Tuning a minibinder against an HTH arsR-type domain

The target was an HTH arsR-type domain-containing protein from Candidatus Pacearchaeota.

Target sequence: MKNDNEMNKSLFLEQLGDTPQLRVLDFLIDNHFFDFPITAIAKGSFVSYNSLRKFFPSMINSGVVAITRRIGKSDYYRLNINHLFVKNLMRLDWSLALSGGKNNSTDEIPVLA

Starting minibinder: QSSKEIRRAILPALGAIIIAYLNARQEFDASSSPAKKAEIRELLDELEDLVDALIDLLEEERRNQ

Backbone model:
Amino acid sequence: MKNDNEMNKSLFLEQLGDTPQLRVLDFLIDNHFFDFPITAIAKGSFVSYNSLRKFFPSMINSGVVAITRRIGKSDYYRLNINHLFVKNLMRLDWSLALSGGKNNSTDEIPVLA
Amino acid sequence: QSSKEIRRAILPALGAIIIAYLNARQEFDASSSPAKKAEIRELLDELEDLVDALIDLLEEERRNQ
Repeated sequence: MKNDNEMNKSLFLEQLGDTPQLRVLDFLIDNHFFDFPITAIAKGSFVSYNSLRKFFPSMINSGVVAITRRIGKSDYYRLNINHLFVKNLMRLDWSLALSGGKNNSTDEIPVLA
Repeated sequence: QSSKEIRRAILPALGAIIIAYLNARQEFDASSSPAKKAEIRELLDELEDLVDALIDLLEEERRNQ
């Protein structure tokens, strides 16, 4: 399964399970450099706004998701990469990409090097 | 058991544990009892440790390929 360039179905969801919470985490992990208003998170994760509202406040309260800024009446959110649980999720995402033969995952290894 | 069979068992378990963690966070927010919050905190710590240990195992299995 060496995906060349084609956007695979997310290995995160295929291997861990396809639930609304995991869809949101998958979206935020894939886009961890950017922040988004809640409506964009719902749209990008393919989770209805109604469903997202049920669990998203807890992600904020726990520190898994951080409020980054306010533009007008909208708050913007981003994955909190300093949270221990989030670090493990990103580590797991890397592990899946390396084992699954996902192309281009190494472009996201920071950094570093 | 092959490394592939181990991965096939571990990954769905990790998914379930991650969801259990998120559900426990919701329960933590909903509880007003300090004793209940302390119990949930212990569960959260255990779930975090389990996630870390299972990821370690996945990484070790990959290295042994």

All structures and binding effects here are computed estimates, and only experiments could confirm them.

The first candidate, D29N+D52N, was predicted to bind far more poorly than the starting design. The binder's Asp29, on its first helix, had hydrogen-bonded to target Asn61, whereas Asn29 only rested against Ser58 and Asn61. On the second helix, Asp52 had formed a salt bridge with target Arg91, which Asn52 reduced to a neutral hydrogen bond. Losing that charge pair was a plausible cost, though the two mutations were not tested apart. The starting design remained the incumbent.

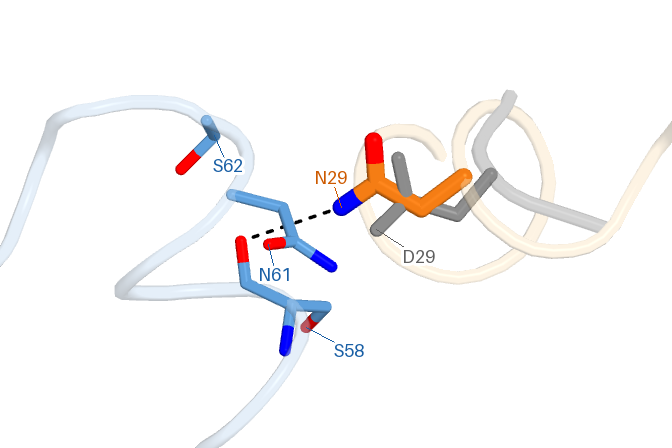
D29N beside target Ser58, Asn61 and Ser62, with the old side chain in gray, the new one in orange and target residues in blue. Only one of the repeated predictions is pictured each time, with dashes for its possible hydrogen bonds; the discussion ignores those that don't recur across predictions.

Against the target, the P12R variant performed better than the incumbent in the predictions. Both proline and arginine only grazed target Gln15, so contacts did not explain the gain. Proline lacks the backbone NH that a helix uses for hydrogen bonding, and replacing it may have steadied the binder's first helix. P12R was carried forward.

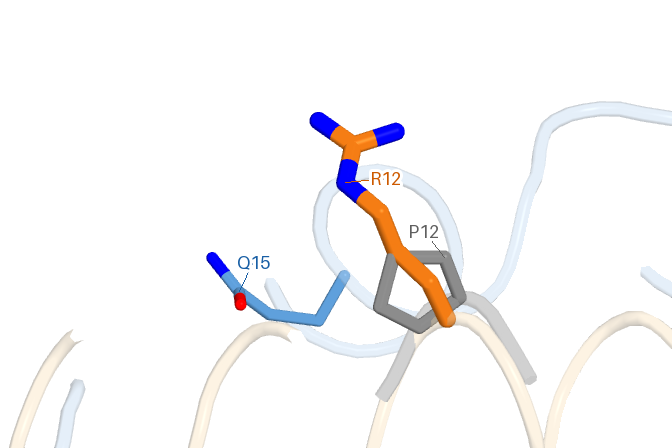
P12R near target Gln15.

For I18Y+I19L, predicted affinity declined sharply. The binder's Ile18 had sat against target Phe85 and Leu89, and Ile19 against Thr19, Gln21 and Leu22. The mutant could not be placed on the target with confidence, leaving no new contacts to interpret. A bulky tyrosine or a differently branched leucine might have spoiled a close fit, but the incumbent kept both isoleucines without either change being singled out.

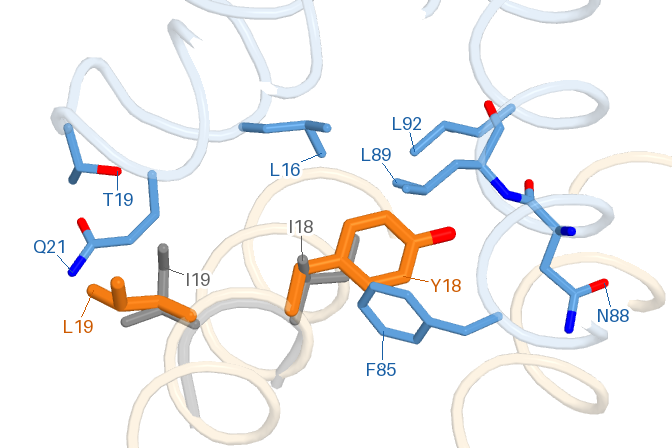
I18Y+I19L with target Thr19, Gln21, Phe85 and Leu89 among the surrounding residues.

The model suggested that R25K+D56E severely hindered recognition of the target. The binder's Lys25 lay against target Ser62 as arginine had, and Glu56 kept the salt bridge that aspartate had made with target Arg91. Both swaps preserved charge, and the contacts offered no explanation for so large a drop. The pair was discarded.

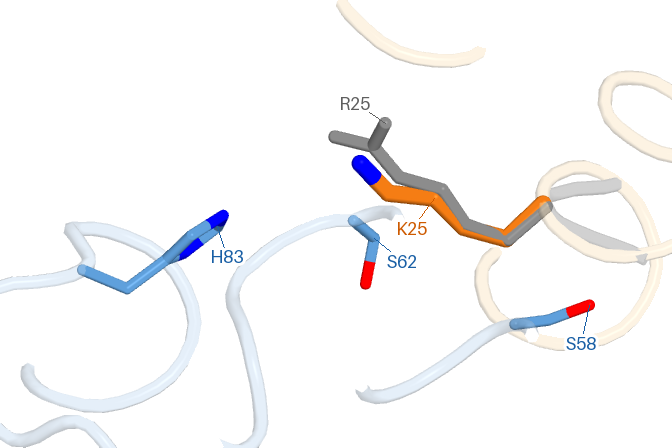
R25K near target Ser58, Ser62 and His83.

With L58S, predicted binding was comparable to the incumbent's. Leu58, on the binder's second helix, had only brushed target Leu92 and Ser95, and serine made no lasting contact. The binder's Glu59 gave up its salt bridge to target Arg91, while it and Arg7 gained hydrogen bonds to target Ser95. Position 58 appeared to contribute little, and leucine stayed.

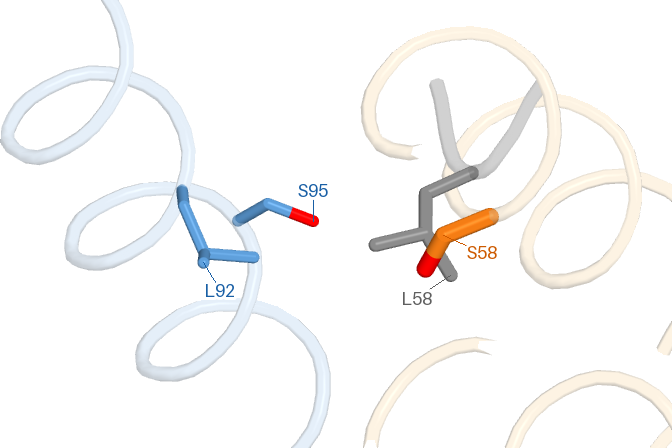
L58S near target Leu92 and Ser95.

The I19V+V51F candidate outperformed the incumbent in the model. The binder's Val51 had hardly reached target Asn88, but Phe51 spread across Phe85, Asn88, Leu89 and Leu92. The smaller Val19 kept only target Leu22 as a partner in this structure, and the binder's own Leu22 lost touch with target Met59. Covering a largely hydrophobic patch with an aromatic ring seemed the likelier source of the gain, although neither mutation was tried alone. Both entered the incumbent.

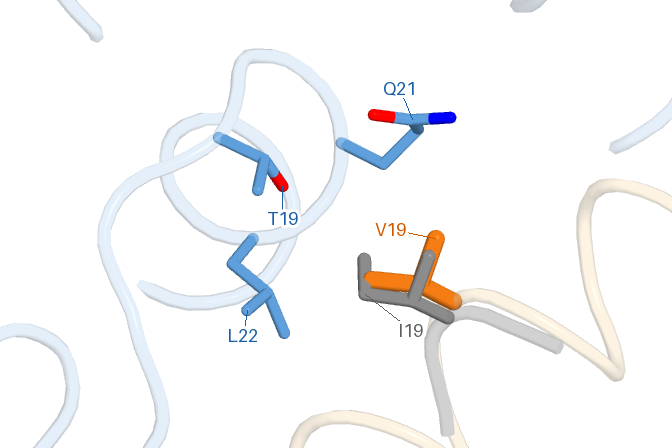
I19V beside target Thr19, Gln21 and Leu22.

F51Y+L58I brought a steep fall in computed affinity. The binder's Tyr51 hydrogen-bonded to the backbone of target Phe85 and still touched Phe85 and Asn88, but no longer reached Leu89 or Leu92. Ile58 stayed marginal, grazing target Leu92. The binder also lost the Asp52 salt bridge to target Arg91 and the contact between its Leu22 and target Leu25. Since position 58 had tolerated serine, tyrosine was the stronger suspect: its hydroxyl may have drawn the ring away from the leucines. Neither mutation was kept.

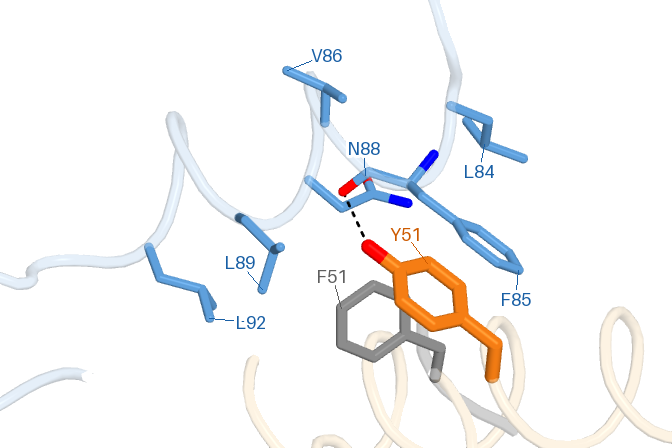
F51Y among target Phe85, Asn88, Leu89 and Leu92.

Our model indicated that G15I greatly weakened recognition. Gly15, on the binder's first helix, had lain just within reach of target Leu16 and Leu22. Isoleucine pressed against target Leu16 and Leu112, and the binder's Ile18 and Leu22 found additional partners. However, the binder's Leu11 came away from target Gln15 and Leu16, and its Leu14 from target Leu92. Glycine probably let the helix lie close to the target, while a branched side chain shifted it. Gly15 was retained.

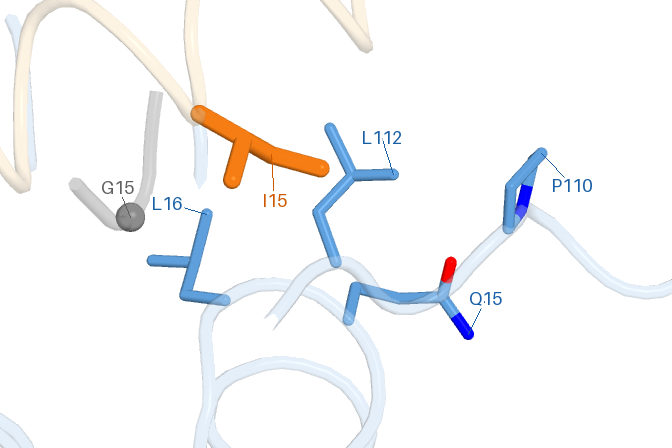
G15I with target Gln15, Leu16, Pro110 and Leu112.

Making Q26V+D52E was likely to improve binding, according to the prediction. The binder's Gln26 had hydrogen-bonded to the backbone of target Lys54 and touched Phe55 and Ser58. Valine kept only the Phe55 contact, while the binder's nearby Asp29 gained a hydrogen bond to target Ser58. Glu52 preserved the Arg91 salt bridge and, being longer, also lay against target Asn88. A compact nonpolar neighbor for Phe55, the acid's extra reach, or both could have helped. This pair joined the incumbent.

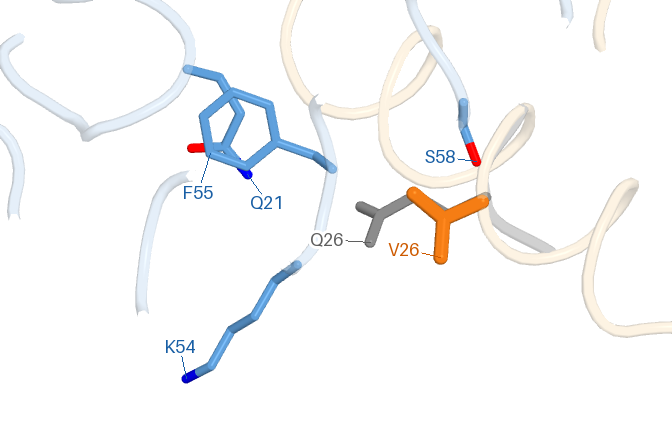
Q26V near target Gln21, Lys54, Phe55 and Ser58.

The L11Y+L14Q variant performed on par with the incumbent in the calculations. The binder's Tyr11 kept leucine's contacts with target Gln15, Leu16 and Leu96, reached Leu92 and hydrogen-bonded to Ser95. Gln14 rested on target Leu92 as leucine had. The binder's Arg62 gained a hydrogen bond to the target's Ser95 backbone, but Arg7 lost its bond to Ser99. These changes may have offset one another, and the pair was not adopted.

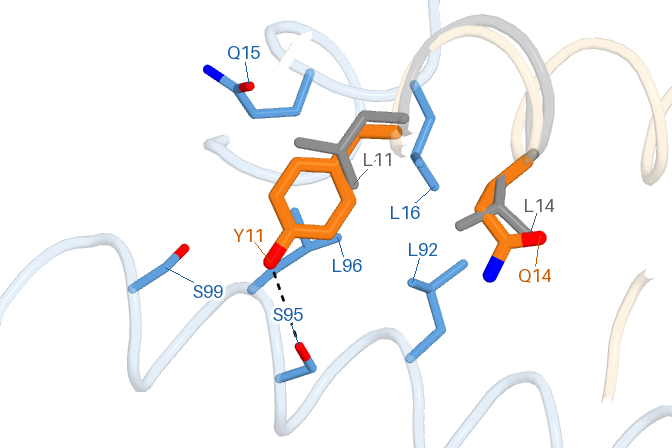
L11Y+L14Q with target Gln15, Leu16, Leu92, Ser95 and Leu96.

For R12K+L58F, estimated affinity showed no real departure from the incumbent. The binder's Lys12 was as peripheral as arginine, just skimming target Gln15. Phe58 made fuller contact than leucine, settling on target Ser95 and Leu96, and the binder's Glu59 also engaged Ser95. The hydrogen bond from binder Arg7 to target Ser99 disappeared. Extra packing here brought no evident net benefit, so the incumbent stood.

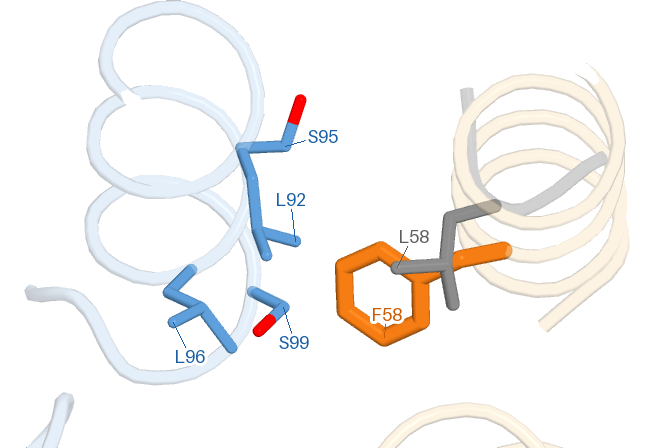
L58F beside target Leu92, Ser95, Leu96 and Ser99.

The model suggested that R12W did not affect recognition. Tryptophan, too, only grazed target Gln15. With such different side chains serving equally well at binder position 12, the earlier gain looked more like a benefit of removing proline than of adding positive charge. Arg12 stayed.

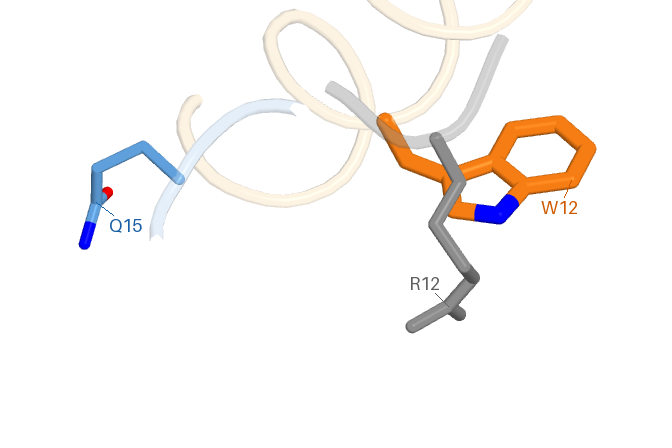
R12W near target Gln15.

With L11Q, binding was expected to be much the same. The binder's Gln11 lost leucine's contact with target Leu16, but still touched Gln15 and Leu96 and added a hydrogen bond to Gln15. The mix of polar and nonpolar neighbors may have suited either residue. The incumbent kept leucine.

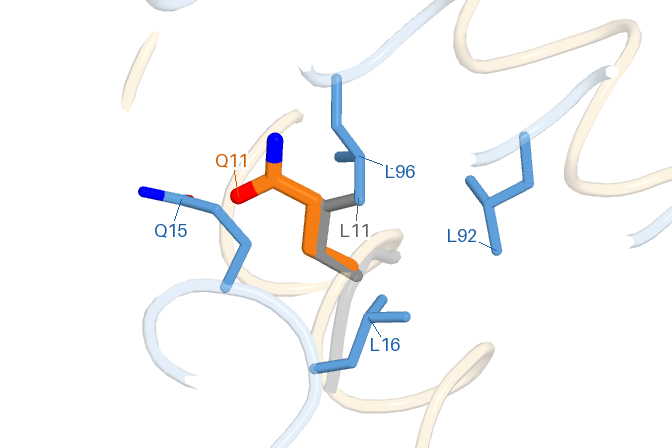
L11Q among target Gln15, Leu16, Leu92 and Leu96.

The L11A+I55L candidate matched the incumbent in the predictions. The binder's Ala11 reached only target Gln15, giving up Leu16 and Leu96, while Leu55 covered target Asn88, Arg91 and Leu92 just as isoleucine had. Binder Glu52 exchanged packing against Asn88 for a hydrogen bond, and Arg7 again let go of target Ser99. Position 11 apparently did not need a large side chain, but neither mutation was carried forward.

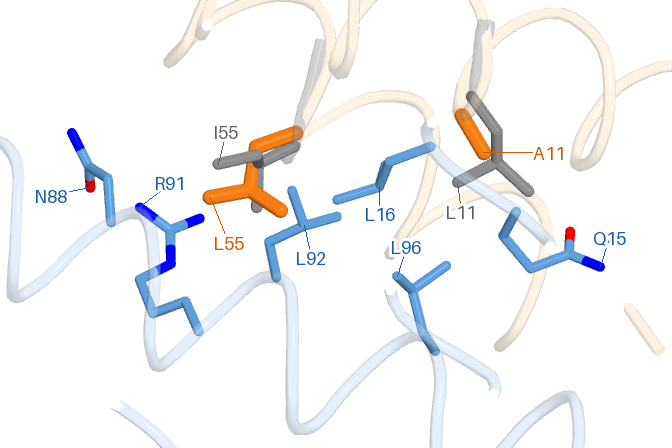
I55L+L11A with target Gln15, Leu16, Asn88, Arg91, Leu92 and Leu96.

R62I left computed affinity essentially unchanged. Near the end of the binder's second helix, Arg62 had leaned on target Leu98. Isoleucine instead met Ser95, Ser99 and Lys102, with a hydrogen bond from its backbone to Lys102, and binder Leu58 settled against Ser95. This end of the helix seemed able to trade one set of contacts for another at little cost. Arginine was kept.

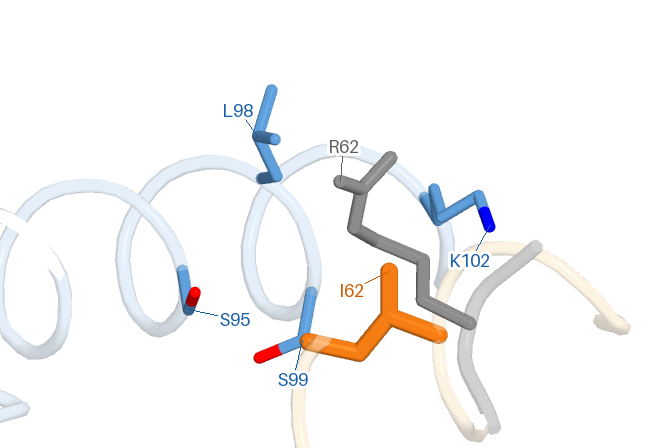
R62I near target Ser95, Leu98, Ser99 and Lys102.

Our model found that A16Q+R62I neither helped nor hindered recognition. Binder position 16 had no consistent target contact as alanine or glutamine. Ile62 again swapped target Leu98 for Ser95 and Ser99, this time without Lys102, and the binder's Arg7 lost its hydrogen bond to Ser99. Neither position appeared decisive, and the incumbent remained.

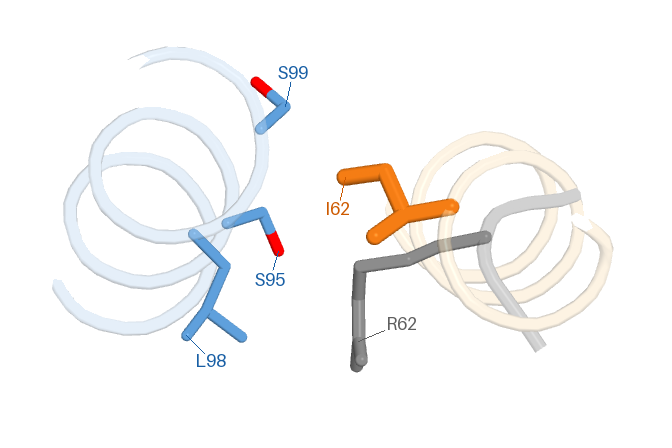
R62I beside target Ser95, Leu98 and Ser99.

With D29N+L58W, predicted binding was comparable to the incumbent's. The binder's Asn29 still touched target Ser58 and Asn61, keeping the hydrogen bond to Asn61 but not to Ser58. Trp58 reached target Leu96, and binder Glu59 engaged Ser95. Meanwhile, the binder's Arg7, Val19 and Arg62 lost contacts with target Ser99, Thr19 and Leu98, respectively. Tolerance of D29N here pointed toward D52N as the trouble in the first candidate, although the background and accompanying mutation differed. The pair was not adopted.

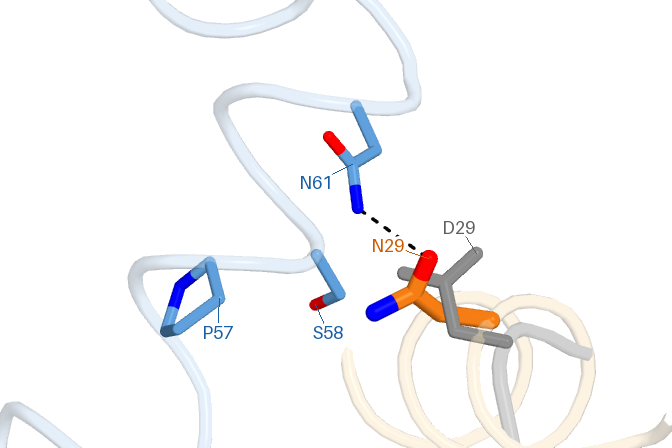
D29N beside target Pro57, Ser58 and Asn61.

The best design overall was therefore P12R+I19V+Q26V+V51F+D52E. It was predicted to bind far better than the starting minibinder, with a confidently modelled interface.

Final minibinder: QSSKEIRRAILRALGAIIVAYLNARVEFDASSSPAKKAEIRELLDELEDLFEALIDLLEEERRNQ

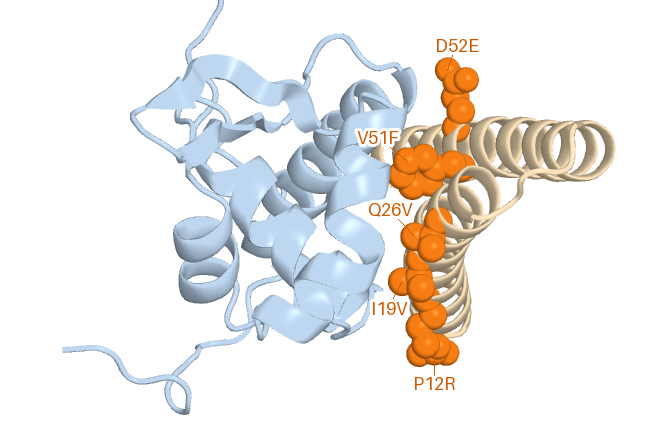
The final complex, with the target in pale blue, the binder in pale orange and side chains that differ from the start as orange spheres.

For this target, the predictions favored close hydrophobic packing from both binder helices. Phe51 covered the target's Phe85, Leu89 and Leu92 patch, supported by the binder's Ile18, Tyr21 and an isoleucine or leucine at 55. Compact valines at binder positions 19 and 26 suited target Leu22 and Phe55, and position 15 was best left as glycine. Target Arg91 drew salt bridges from the binder's Glu52, Asp56 and Glu59, with the acid at 52 appearing especially worth keeping. Farther along the first helix, Arg25 met target Ser62, and a hydrogen-bonding side chain at 29 met Asn61.

The predictions argued against proline at binder position 12 and isoleucine at 15. They also counseled caution with tyrosine at 18 or 51, leucine at 19, asparagine at 52, lysine at 25 and glutamate at 56, though each of these fared badly only as part of a pair. Binder positions 11, 14, 16, 58 and 62 accepted substitutions, and extra contacts at 11, 58 and 62 brought no predicted advantage.